# Mutating an antibody Fv against a Chloroflexota iron-sulfur cluster assembly protein

Target, possibly one domain of the protein: MTESTPEPEIRQVLAQVRHPEIANTLVDLGMLKDVVVEGNKVGITLLVPFVGIPIQVRDYIIDSLHQALTKVDASLEVEINIAEMSQDEIAKFIKMAQEGWLG

Starting Fv: VH: EVKLVESGGGLVQPGGSLKLSCAASGITLSDYSMSWVRQTPEKRLEWVAYIGKYEESTYYPDTVKGRFTISRDNAKNSLYLQMSSLRSEDTAMYYCARHTETDDYYAAMDVWGAGTTVTVSS VL: DIQMTQSPSSLSASLGGKVTITCKASQDVLRLLAWYQHKPGKGPRLLIQYASELLPDIPSRFTGSGSGRDYSFSISNLEPEDIAIYYCLQYYYSFTFGGGTQLEIK

The site spans helical residues from I55 to Q67, loop residues P20, E21 and G52 to P54, and strand residues I80 and I82. Antibody residues carry HC (heavy chain) or LC (light chain) and are numbered sequentially along each chain; unprefixed residues are the target's.

All structures and outcomes here are computed predictions, untested by experiment. Each mutant is compared with the parent, the best design so far.

## HC Y50N/Y54K

Q: In CDR-H2, HC Y50 lies against I55, Q56 and D59, hydrogen-bonding to D59, while HC Y54 rests on D63 and H66. Can this mutant out-bind the parent?

A: No, it is predicted to fall far short, with no reliable placement. Losing both rings probably costs too much packing.

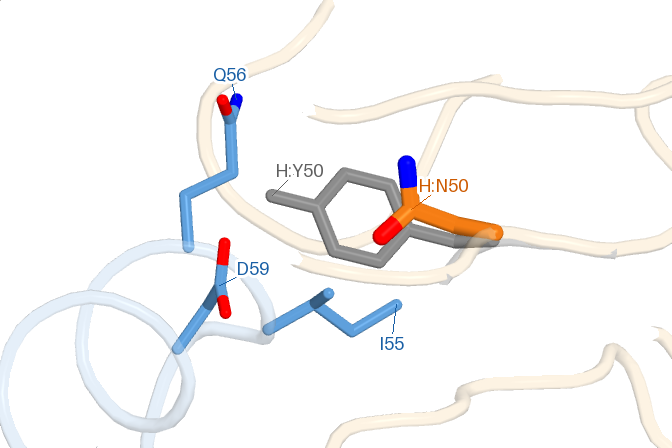
HC Y50N on the parent's pose near I55, Q56 and D59, with old side chains gray, new ones orange and target residues blue. Dashes in these pictures mark polar contacts in a single prediction; some don't hold up in repeat predictions, and the text doesn't count them.

## HC G52L/Y54L

Q: HC G52 grazes D59, and HC Y54 covers D63 and H66. Do leucines here compromise binding?

A: Yes, severely, in the prediction. No dependable pose emerges; leucine may crowd the space glycine leaves.

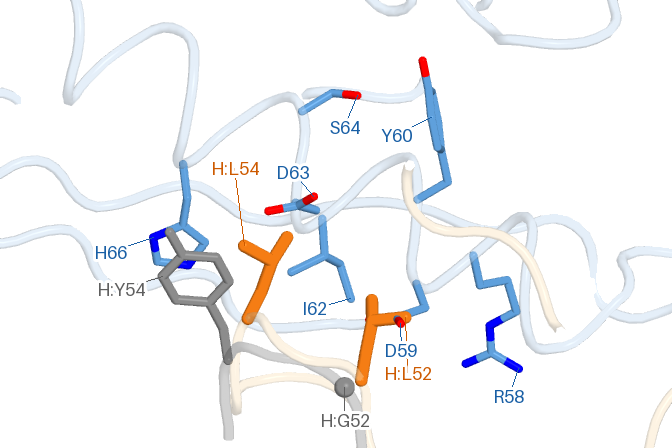
HC G52L/Y54L on the parent's pose near D59, D63 and H66.

## HC Y105R/A107S

Q: In CDR-H3, HC Y105 contacts P20, E21, V57 and Y60, hydrogen-bonding to E21. The HC A107 backbone bonds to Q56. Is this an affinity-maturing change?

A: Yes, predicted affinity rises, and this becomes the parent. HC R105 bonds to the P20 backbone and packs against P20, E21 and Y60, while HC Y106 gains packing on E21. HC S107 adds a side-chain hydrogen bond to Q56. Either mutation could be responsible.

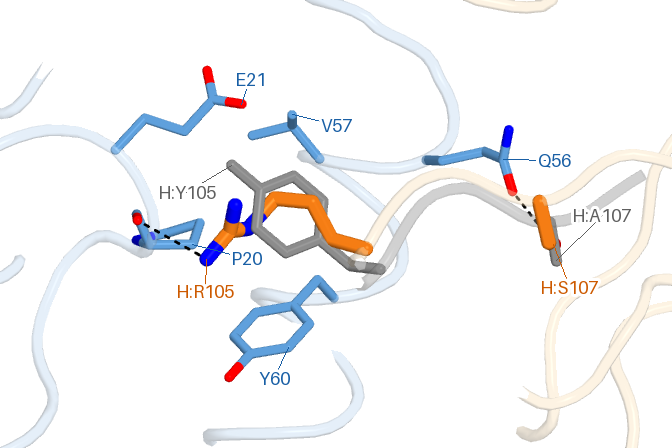
HC Y105R/A107S with P20, E21, Q56, V57 and Y60.

## HC E56S/S107G

Q: HC E56 lies on I62 and I80 and hydrogen-bonds to H66; HC S107 holds Q56 through backbone and side chain. What happens to target engagement?

A: It is probably much weaker. HC S56 only brushes I80, and HC G107 keeps just the backbone bond. Both seem too short to reach their former partners fully.

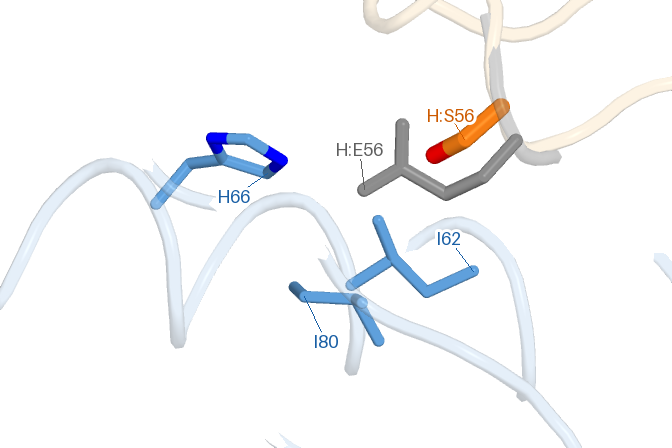
HC E56S with I62, H66 and I80.

## HC Y54R/Y106F

Q: HC Y54 meets D63 and H66. HC Y106 packs against E21, P54 and V57 and hydrogen-bonds to E21. Can this pair beat the parent?

A: No, predicted binding falls short. HC R54 contacts I62 and H66 and forms a salt bridge with D63, but HC K53 loses its own, so the charge pairing may merely move. HC F106, lacking a hydroxyl, gives up E21 and lies on P54, Q56 and V57. LC Y93 leaves P54.

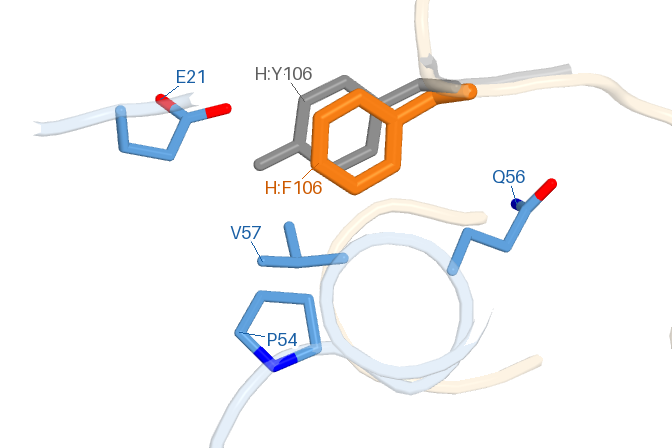
HC Y106F with E21, P54, Q56 and V57.

## HC Y54T/Y106V

Q: These same tyrosines cover D63 and H66, and E21, P54 and V57. Do small, branched replacements compromise binding?

A: Yes, the expected loss is large, and the complex cannot be placed with confidence. Neither replacement is likely to span a ring's surface.

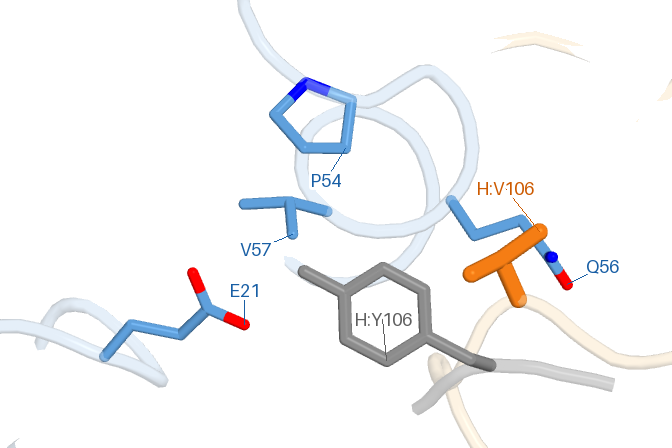
HC Y106V on the parent's pose near E21, P54, Q56 and V57.

## HC Y50F/E56Y

Q: HC Y50 packs on the helix and hydrogen-bonds to D59, and HC E56 bonds to H66 beside I62 and I80. Would this pair mature affinity?

A: No, modelled affinity erodes sharply. HC F50 keeps its packing and HC Y56 leans on H66 alone, but both hydrogen bonds vanish. Aromatic contact apparently cannot replace them.

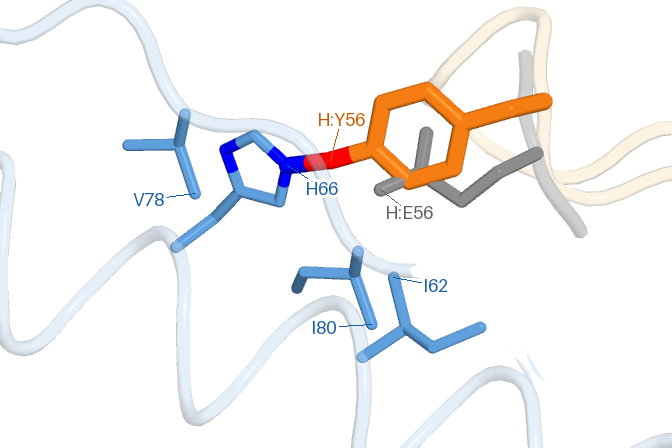
HC E56Y with I62, H66, V78 and I80.

## HC Y54R/LC Y93D

Q: HC Y54 touches D63 and H66. In CDR-L3, LC Y93 rests on P54 and bonds backbone to backbone with I55. What follows for engagement?

A: Probably a steep drop, with no trustworthy pose. HC Y54R accompanied a milder loss earlier, so aspartate may be poorly suited to the nonpolar P54.

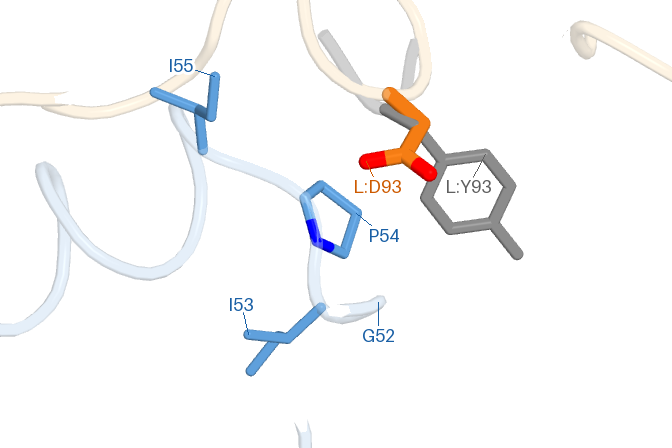
LC Y93D on the parent's pose near G52, I53, P54 and I55.

## HC Y50F/Y54N

Q: HC Y50 bonds to D59, and HC Y54 lies over D63 and H66. Can this mutant bind better than the parent?

A: No, it is predicted to be far weaker, and its placement is uncertain. Removing a hydroxyl and a ring may loosen CDR-H2 from the helix.

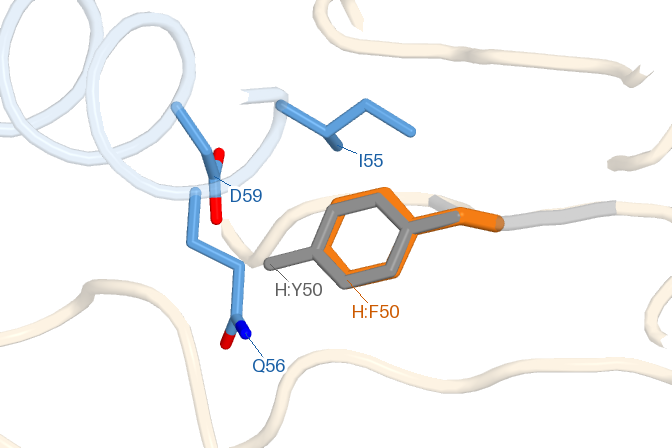
HC Y50F on the parent's pose near I55, Q56 and D59.

## HC S33R/LC Y92F

Q: HC S33, in CDR-H1, hydrogen-bonds to D59, and LC Y92 sits against P54. Is binding compromised?

A: No, it roughly matches the parent in the prediction, and the parent stays. HC R33 bonds to Q56 instead, LC F92 retains P54, and the salt bridge from HC K53 to D63 disappears. Gains and losses may cancel.

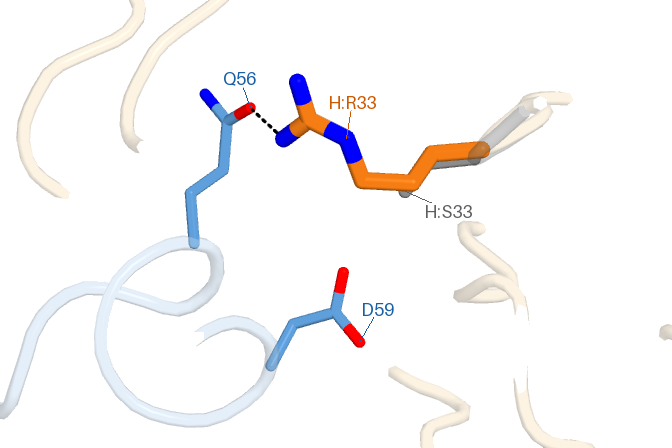
HC S33R with Q56 and D59.

## HC S57Y/LC S94Y

Q: HC S57 hydrogen-bonds to D59, while LC S94 skims I55. Do tyrosines here mature affinity?

A: No, predicted affinity collapses, leaving no convincing pose. One or both sites may lack room for a ring.

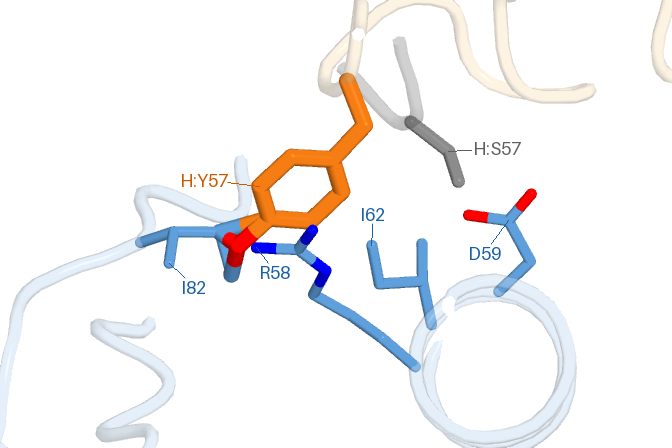
HC S57Y with R58, D59, I62 and I82.

## HC S33G/G52F

Q: HC S33 bonds to D59, which HC G52 only just reaches. How does engagement respond?

A: It is probably far weaker, and the modelled arrangement is unreliable. Since an earlier mutant loses this serine's bond and ties, phenylalanine's bulk is the likelier culprit.

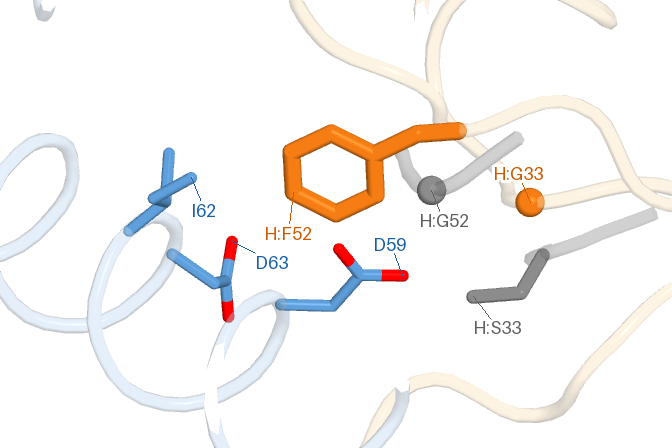
HC S33G/G52F with D59, I62 and D63.

## HC S33P/R105P

Q: HC S33 bonds to D59, and HC R105 bonds to the P20 backbone while contacting E21 and Y60. Can prolines out-bind them?

A: No, they are predicted to fall far short. HC P33 hardly meets D59, and HC P105 lies on P20, Q56 and Y60. Q56 gains contacts with HC Y106 and LC S94 but loses HC Y50 and the HC S107 backbone bond, while HC E56 leaves I80. This suggests a disturbance across the interface.

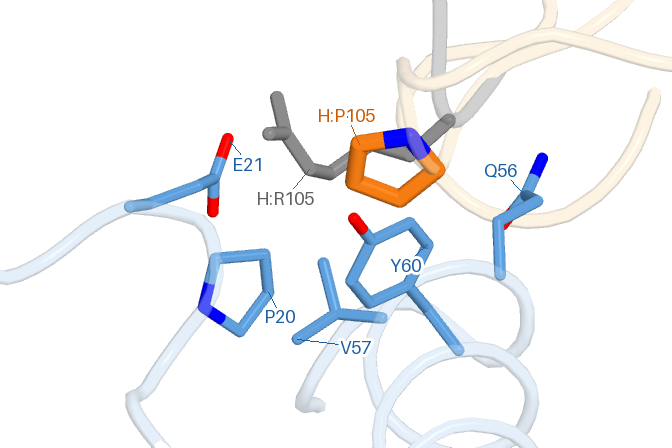
HC R105P with P20, E21, Q56, V57 and Y60.

## HC Y54S/R105Y

Q: HC Y54 covers D63 and H66, and HC R105 engages P20, E21 and Y60. Does this pair compromise binding?

A: Yes, computed binding weakens. HC Y105 reproduces the arginine's contacts, but HC S54 only grazes I62, D63 and H66, and HC K53 loses its salt bridge. The cost probably lies mainly in CDR-H2.

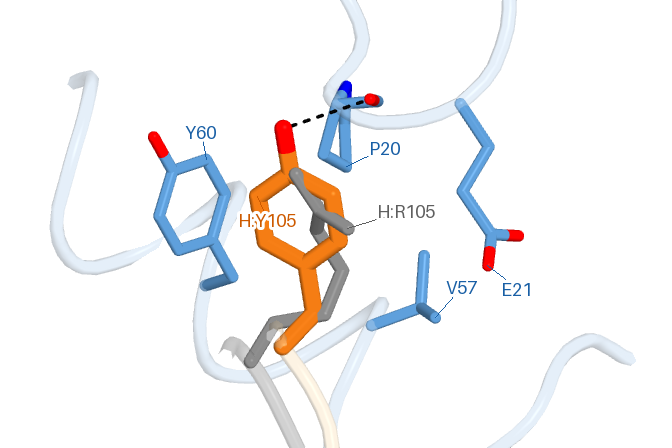
HC R105Y with P20, E21, V57 and Y60.

## HC R105P/LC Y93M

Q: HC R105 reaches P20, E21 and Y60; LC Y93 packs against P54 and bonds to the I55 backbone. Is this change affinity-maturing?

A: Yes, predicted affinity improves, making this the parent. HC P105 settles on V57 and Y60. LC M93 keeps the backbone bond and covers G52 as well as P54. Nonpolar fit may explain the gain, though neither mutation is isolated. It also casts suspicion on HC S33P in the earlier double-proline mutant.

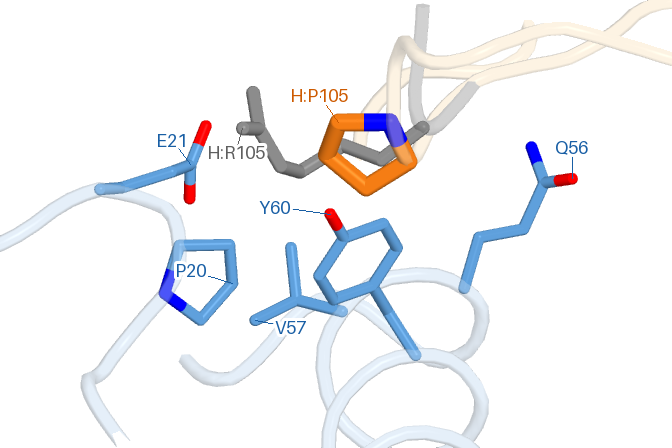
HC R105P with P20, E21, Q56, V57 and Y60.

## HC G52D/Y54H

Q: HC G52 sits at the edge of D59. HC Y54 packs against D63 and H66 and now hydrogen-bonds to Q67. What is the consequence for engagement?

A: Probably a large loss, with no credible pose. Aspartate could crowd and repel D59, and histidine may not reach Q67.

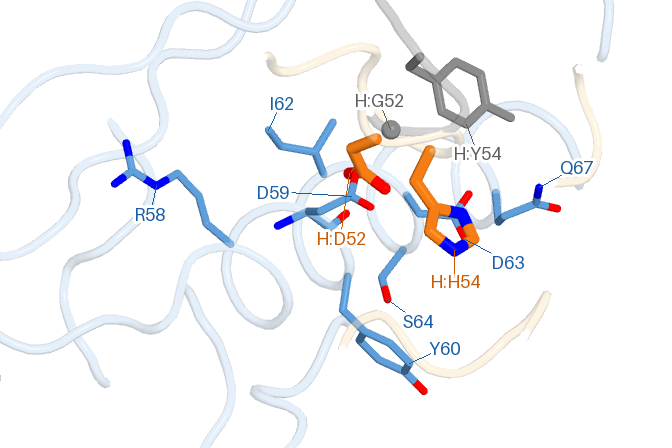
HC G52D/Y54H on the parent's pose near D59, D63 and Q67.

## What the predictions favor

The best design carries HC Y105P/A107S and LC Y93M. It is predicted to bind better than the start, with a moderately confident interface.

Final Fv: VH: EVKLVESGGGLVQPGGSLKLSCAASGITLSDYSMSWVRQTPEKRLEWVAYIGKYEESTYYPDTVKGRFTISRDNAKNSLYLQMSSLRSEDTAMYYCARHTETDDPYSAMDVWGAGTTVTVSS VL: DIQMTQSPSSLSASLGGKVTITCKASQDVLRLLAWYQHKPGKGPRLLIQYASELLPDIPSRFTGSGSGRDYSFSISNLEPEDIAIYYCLQYYMSFTFGGGTQLEIK

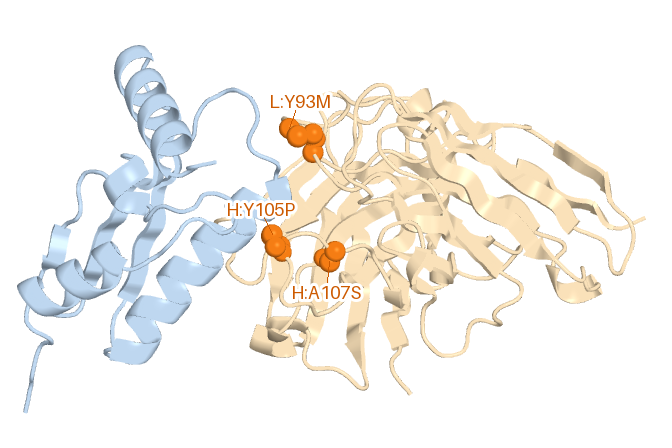
The final complex, target pale blue and binder pale orange, with side chains that differ from the start as orange spheres.

Along the helix, the predictions favor keeping CDR-H2: tyrosines at HC 50 and 54 for packing and hydrogen bonds, HC E56 for H66, HC S57 for D59, and glycine at HC 52. Q56 suits serine at HC 107, and HC Y106 links E21 with P54 and V57.

Nonpolar side chains suit the remaining surface: proline at HC 105 against V57 and Y60, a ring at LC 92 and methionine at LC 93 over P54, and HC W47, HC Y59 and LC F95 around I55.

Because mutations come in pairs, individual roles remain inferences. The predictions argue against adding a side chain at HC 52, replacing HC Y54, removing the hydroxyls of HC Y50 or HC Y106, enlarging HC S57 and LC S94 together, and placing an acid beside P54.